# Mutating a nanobody against a Fagaceae cystatin domain-containing protein

The target is a cystatin domain-containing protein from Fagaceae.

Target sequence: MKSKKCLYLLTLLILSLYATAMGGRHGVLDEEGEWQPIKNITDPYIKVLGEVSVYYYNNRTSSHLSFVKVLNGDTHGHYYDDYYYRLALEAQDSGLTKKYQAIVLERRYAYFRNLTSFTPL

Starting nanobody, numbered sequentially: EVQLVESGGGLVQAGGSLRLSCAASGFTVEYAVMGWYRQAPGKQRVVVASILGGVRTHYPDSVKGRFTISRDNAKNTVYLQMNSLKPEDTAVYYCAKYDYFGNVKEYHWGQGTQVTVSS

Here is the predicted structure of the unmutated complex.
Amino acid sequence: MKSKKCLYLLTLLILSLYATAMGGRHGVLDEEGEWQPIKNITDPYIKVLGEVSVYYYNNRTSSHLSFVKVLNGDTHGHYYDDYYYRLALEAQDSGLTKKYQAIVLERRYAYFRNLTSFTPL
Amino acid sequence: EVQLVESGGGLVQAGGSLRLSCAASGFTVEYAVMGWYRQAPGKQRVVVASILGGVRTHYPDSVKGRFTISRDNAKNTVYLQMNSLKPEDTAVYYCAKYDYFGNVKEYHWGQGTQVTVSS
């Protein structure tokens, strides 16, 4: 009985060994990356991550924050095709603009986006 | 796995209209950065419409006022409405998802649908 999970893990192992042999330019799967600044903070993808972070927080806490903008942030790779984003963003809370930190995990192959942290700054 | 399947292309007379569909799977179009691109023979693939996070749209001057991008979140589908078509709009039209992972821009393309506008 072979599960798709076993094949997936074997594929990840092979890709990790290949990436190591190629010098790690492909976001080495077994390398724990450092946080690196998001080079284009105004990229429309980053804005979407900020908007979704506020949306998930509101649903999770029954809050009514209104997203304003992303101020800055950084990102790092985590295992094969997982990425963390750490965003400093502004949102209005009952008409008052406040700053928050959101941490978002994205897992591209698993069709997955998760808000792992959302805290006042 | 991200998959994009375009449909709705075909032959249409100049001045006519056509609606393209892009059925998406492996992600939710609601908050994605999506676009329509076209490639005429011997030319580069160029953007003709984009939709950002569900509300912001952008069009180059060559199609502005004639083309409209929209989405249906319930069907997980993005549309391109093309009006007042001209022979110069003849191209293969591609749907794309844009990603920005680890400071790297990445596109996921569909296989394309042919649009031919005859005089």

All structures and changes in binding here are predicted, not measured.

## 1. E106W

Q: In the starting design, our first reference, binder E106 in CDR3 forms a salt bridge with target R108. Does E106W reduce the binder's hold?

A: Yes, the predicted hold is greatly reduced, and the mutant cannot be placed reliably on the target. Tryptophan removes the negative charge and adds bulk, either of which could be responsible.

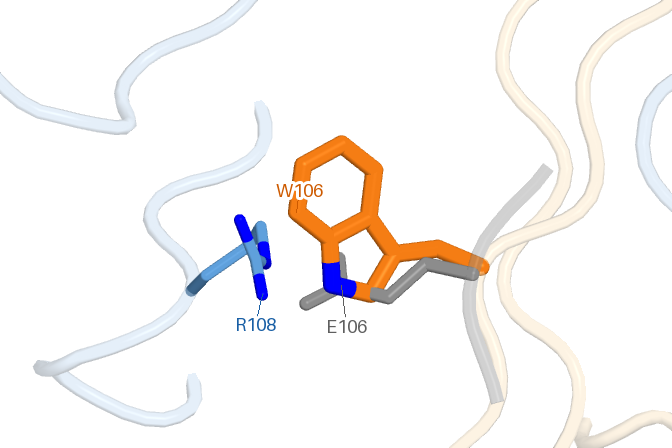
E106W overlaid on the earlier pose near target R108, with the old side chain gray, the new one orange and the target blue. Throughout, dashed lines are the polar contacts of just the one model drawn; the text follows the consensus of the predictions, so the two can differ.

## 2. F101V

Q: Binder F101 in CDR3 rests against target Y45, Y83, Y85, E106 and R108. Does the F101V mutant retain less affinity than the reference?

A: Yes, it is predicted to retain far less. No dependable binding position emerges, probably because valine is too short to fill the tyrosine-lined space the ring occupies.

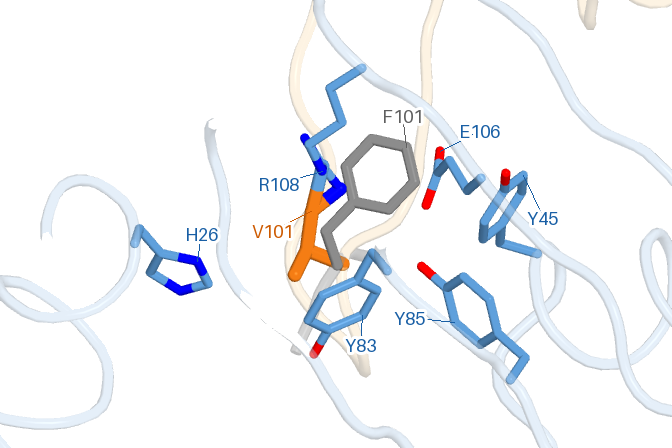
F101V with target Y45, Y83, Y85, E106 and R108.

## 3. N103S

Q: Binder N103 in CDR3 hydrogen-bonds to the target backbone at P37 and K39 and touches I38 and K39. Does N103S strengthen binding?

A: No, computed binding gets much weaker, and the docking becomes uncertain. Serine's shorter side chain probably cannot span the backbone groups that the amide reaches.

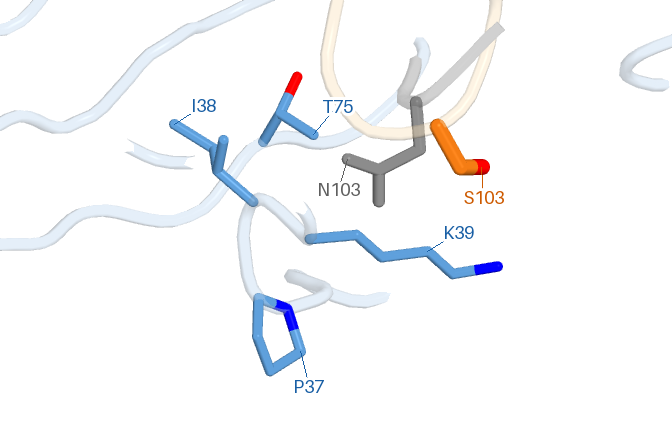
N103S overlaid on the earlier pose near target P37, I38 and K39.

## 4. Y100M

Q: Binder Y100 in CDR3 touches target N40, D43, Y45 and I46. It hydrogen-bonds to the backbone of N40, while its own backbone bonds to target Y85. Does the Y100M mutant still hold on as well?

A: No, it is expected to hold on far less well, with no clear bound arrangement. Flexible methionine offers neither a flat ring nor a hydroxyl, and either loss may matter.

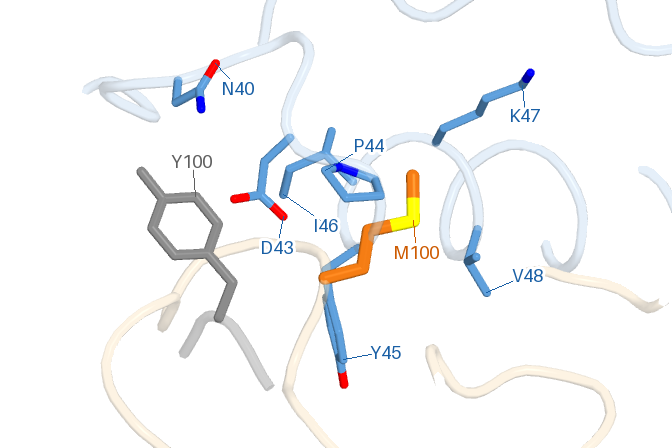
Y100M overlaid on the earlier pose near target N40, D43, Y45 and I46.

## 5. H58N

Q: Binder H58 in CDR2 makes no consistent contact with the target. What does H58N do to affinity?

A: It raises predicted affinity greatly, and this mutant becomes the reference. N58 touches target P44 and hydrogen-bonds to its backbone. The binder repositions: its L52 leaves target P44 for V52 and R113, its V55 meets target E51, and its F27 leaves target Y111. Binder R56 also moves away from the similarly charged target K47. The small amide plausibly permits a better fit along the helix, with less repulsion.

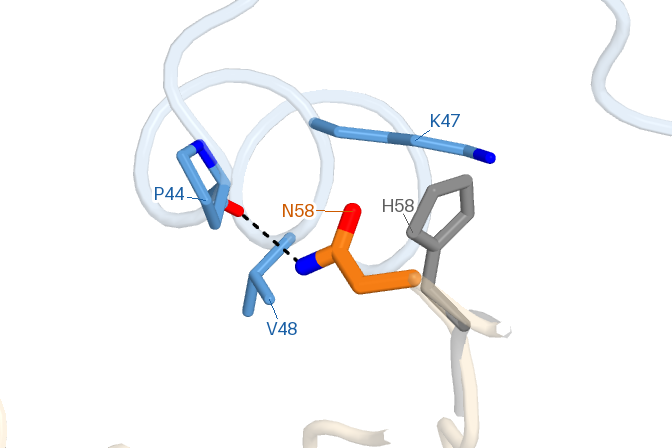
H58N with target P44, K47 and V48, the old binder overlaid on the new pose.

## 6. L52F

Q: Binder L52 in CDR2 now sits against target V48, V52 and R113. Is L52F harmful or helpful to the complex?

A: Very harmful, by prediction. F52 keeps the same neighbours, but binder Y98 loses its hydrogen bond and packing with target D43, and binder N103 loses its bond to the backbone of target K39. The larger ring may strain the fit as far away as CDR3.

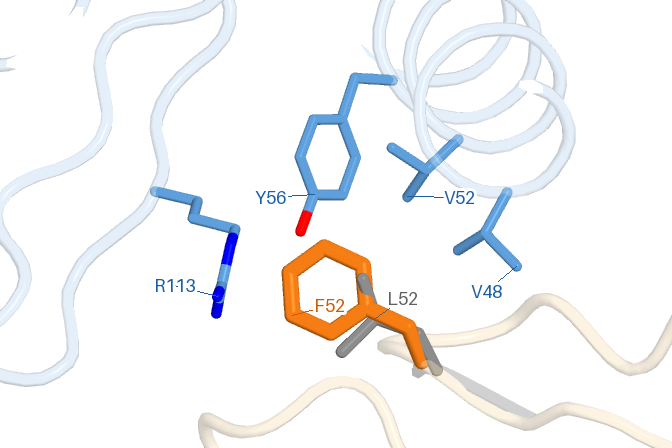
L52F with target V48, V52 and R113.

## 7. L52Y

Q: Does L52Y, replacing the same leucine beside target V48, V52 and R113, reduce the binder's hold?

A: Yes, the modelled hold is greatly reduced. Y52 keeps those contacts and adds a hydrogen bond to R113, but the binder shifts. Both aromatic replacements fare badly, suggesting that this space suits leucine's size and shape.

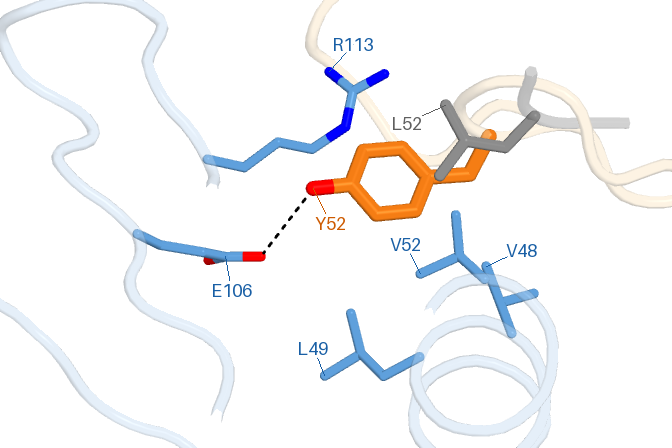
L52Y with target V48, V52 and R113.

## 8. V55L

Q: Binder V55 in CDR2 lies against E51, V52 and Y55 of the target helix. Does the V55L mutant retain less affinity than the reference?

A: Yes, its computed affinity is far lower. L55 misses target Y55, and the binder moves, separating its L52 from target V52 and R113 and its T57 from target V48. New contacts, including a salt bridge from binder R56 to target E51, do not compensate. The longer side chain probably pushes CDR2 out of place.

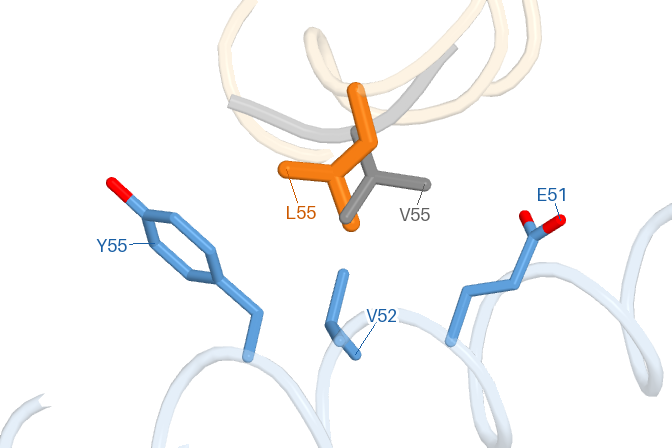
V55L with target E51, V52 and Y55.

## 9. T28N

Q: Binder T28 in CDR1 has no regular partner on the target. Does T28N strengthen binding?

A: No, predicted binding stays roughly where it was, and the reference keeps threonine. N28 finds no partner either, which likely explains the indifference.

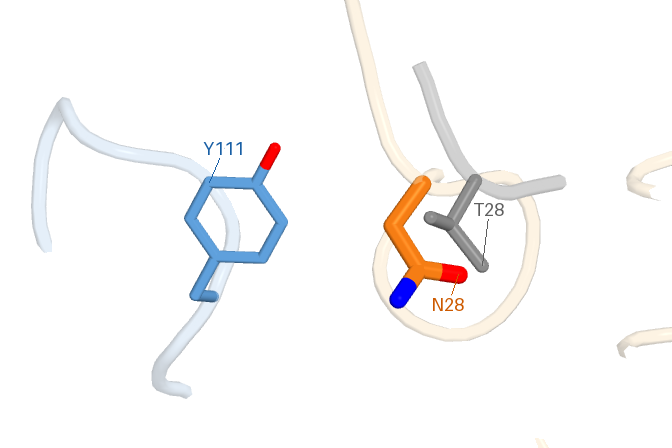
T28N with target Y111.

## 10. G54A

Q: Binder G54 in CDR2 only grazes target Y55. Does the G54A mutant still hold on as well?

A: No, it is predicted to hold on less well. A54 makes no lasting contact, and the binder slides: its F27 and Y31 gain target Y111 and V52 respectively, while its L52 trades target V48, V52 and R113 for P44. Glycine may allow a loop shape that alanine disfavors.

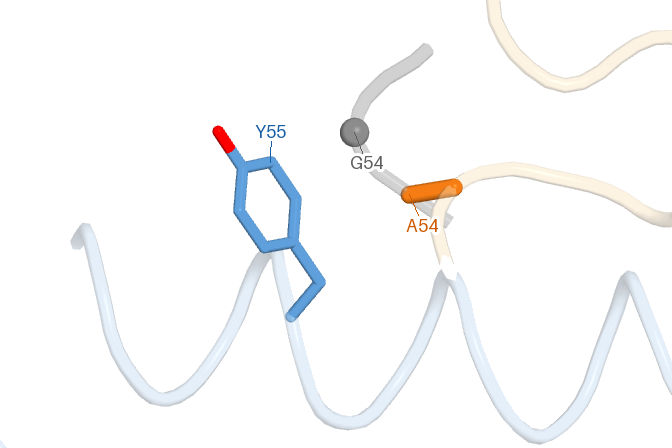
G54A with target Y55.

## 11. N58Y

Q: Binder N58 touches target P44 and hydrogen-bonds to its backbone. What does N58Y do to affinity?

A: It lowers computed affinity sharply. Y58 has no stable contact, and the binder shifts. Its L52 loses target V48, V52 and R113, and its R56 gains a salt bridge with target E51 but again approaches K47. Like histidine, tyrosine may be too bulky to sit where asparagine does.

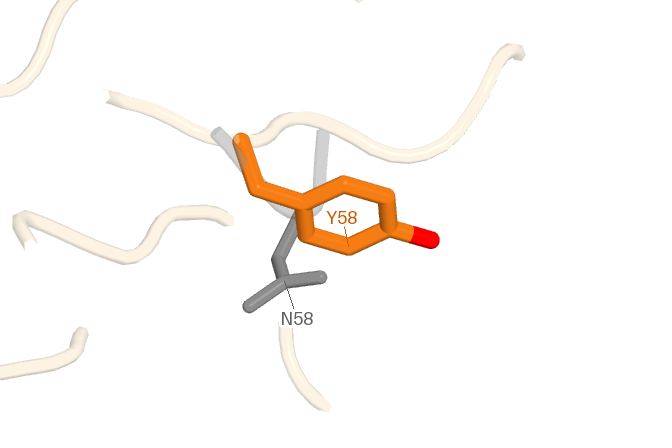
N58Y with the old binder overlaid on the new pose and no target residue near enough to draw.

## 12. T57N

Q: Binder T57 in CDR2 touches target V48 and E51 and hydrogen-bonds to the latter. Is T57N harmful or helpful?

A: It is predicted to be very harmful. N57 preserves the hydrogen bond but loses the packing, and binder V33 also parts from target V48. Threonine's methyl group probably supplies a nonpolar fit that the amide cannot.

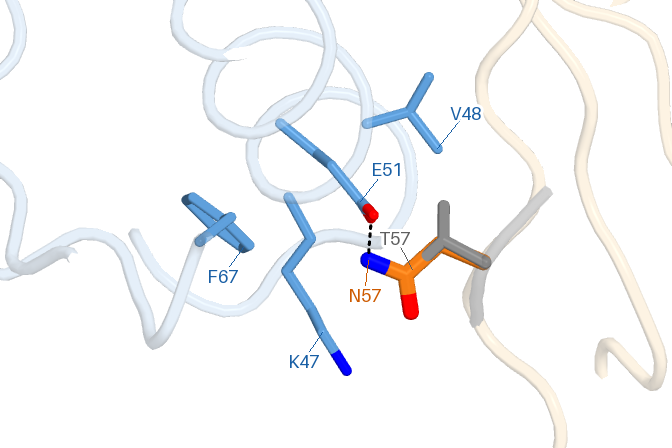
T57N with target K47, V48 and E51.

## 13. V33L

Q: Binder V33 in CDR1 contacts target Y45 and V48. Does V33L reduce the binder's hold?

A: No, the predicted hold becomes firmer, and V33L joins H58N in the reference. L33 has the same partners, and its extra reach may fill the gap to the helix better. Binder T28 gains target Y111, binder N58 exchanges its contacts with target P44 for a hydrogen bond to K47, and binder T57 leaves target V48.

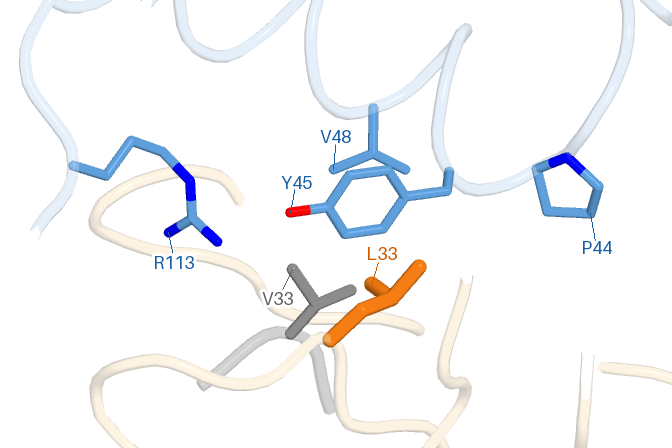
V33L with target P44, Y45, V48 and R113.

## 14. L33I

Q: Binder L33 leans on target Y45 and V48. Does the L33I mutant retain less affinity than the reference?

A: Yes, it is expected to retain far less. I33 touches the same residues, though binder T28 loses target Y111. The contacts alone hardly explain so large a drop. Isoleucine, like valine, branches next to the backbone, which may fit less well here.

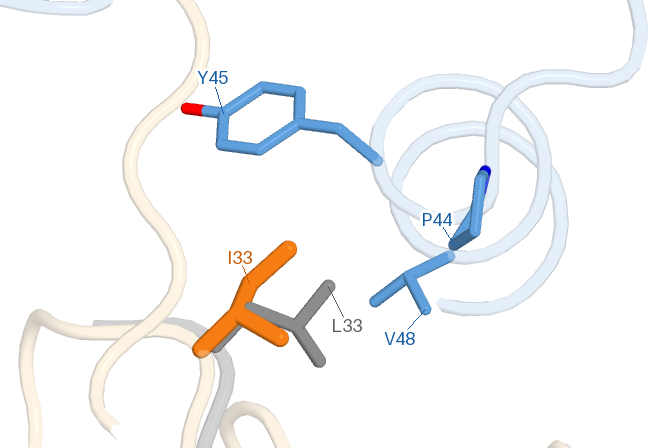
L33I with target P44, Y45 and V48.

## 15. Y100I

Q: Binder Y100 now lies against target D43, Y45 and I46, with its backbone hydrogen-bonded to target R108. Does Y100I strengthen binding?

A: No, modelled binding gets much weaker, and no trustworthy placement remains. Together with Y100M, this suggests that hydrophobicity is insufficient without tyrosine's ring or hydroxyl.

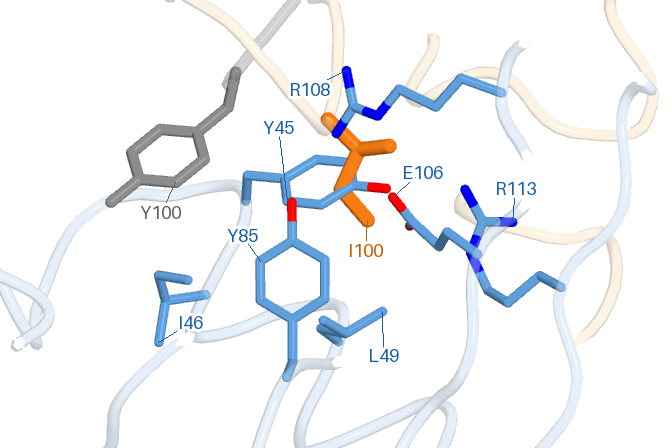
Y100I overlaid on the earlier pose near target Y45, I46 and R108.

## 16. Y98R

Q: Binder Y98 in CDR3 hydrogen-bonds to target D43 and covers D43, P44 and Y45. Does the Y98R mutant still hold on as well?

A: No, its predicted hold is far weaker and its position unresolved. Arginine could in principle pair with aspartate, but probably cannot replace the ring's packing at the start of the helix.

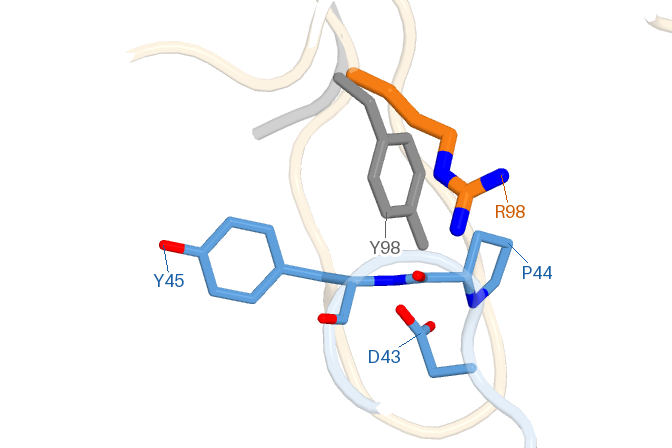
Y98R overlaid on the earlier pose near target D43, P44 and Y45.

## 17. T28Q

Q: Binder T28 now touches target Y111. What does T28Q do to affinity?

A: It leaves computed affinity about unchanged, so the reference stands. Q28 also touches Y111, suggesting that this contact is undemanding about side-chain length.

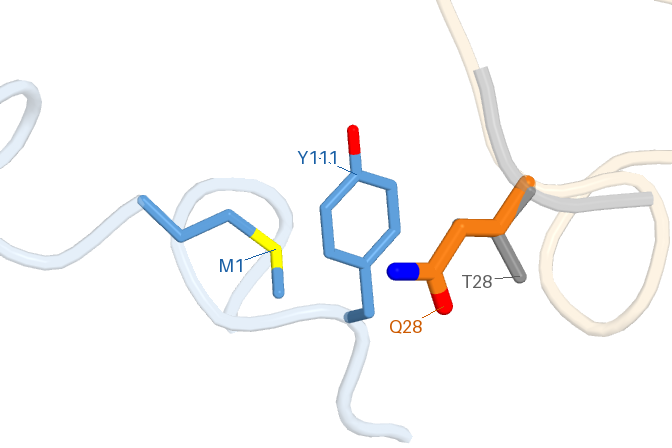
T28Q with target M1 and Y111.

## What the target wants

The best design carries the mutations H58N and V33L. It is predicted to bind far better than the start, with a confidently modelled interface.

Final sequence: EVQLVESGGGLVQAGGSLRLSCAASGFTVEYALMGWYRQAPGKQRVVVASILGGVRTNYPDSVKGRFTISRDNAKNTVYLQMNSLKPEDTAVYYCAKYDYFGNVKEYHWGQGTQVTVSS

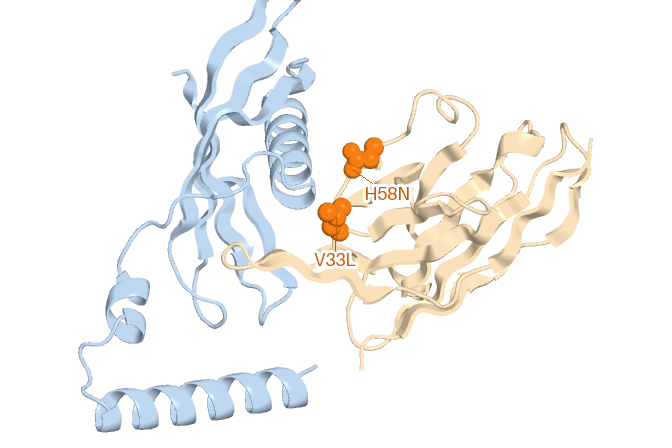
The final complex, with the target pale blue, the binder pale orange and the mutated side chains L33 and N58 as orange spheres.

In CDR3, the predictions favor aromatic side chains: Y98 and Y100 around target D43 and Y45, and F101 against target H78, Y79, Y83 and R108. They also favor binder N103, whose amide reaches the backbone of a target loop. Binder E106 is preferred to tryptophan in the starting design, although its salt bridge is absent from the final interface.

Along the target helix, they favor closely sized aliphatic residues on the binder: leucine at 33 and 52 and valine at 55, with glycine at 54. Beside these, small polar T57 and N58 hydrogen-bond to target E51 and K47. Binder position 28 tolerates both amides tried.

The predictions argue against removing the rings at binder positions 98, 100 and 101, placing rings at 52 or 58, enlarging 54, 55 or 57, shortening 103, or branching next to the backbone at 33. In these models, an added hydrogen bond or salt bridge does not make up for a poorer fit against the helix.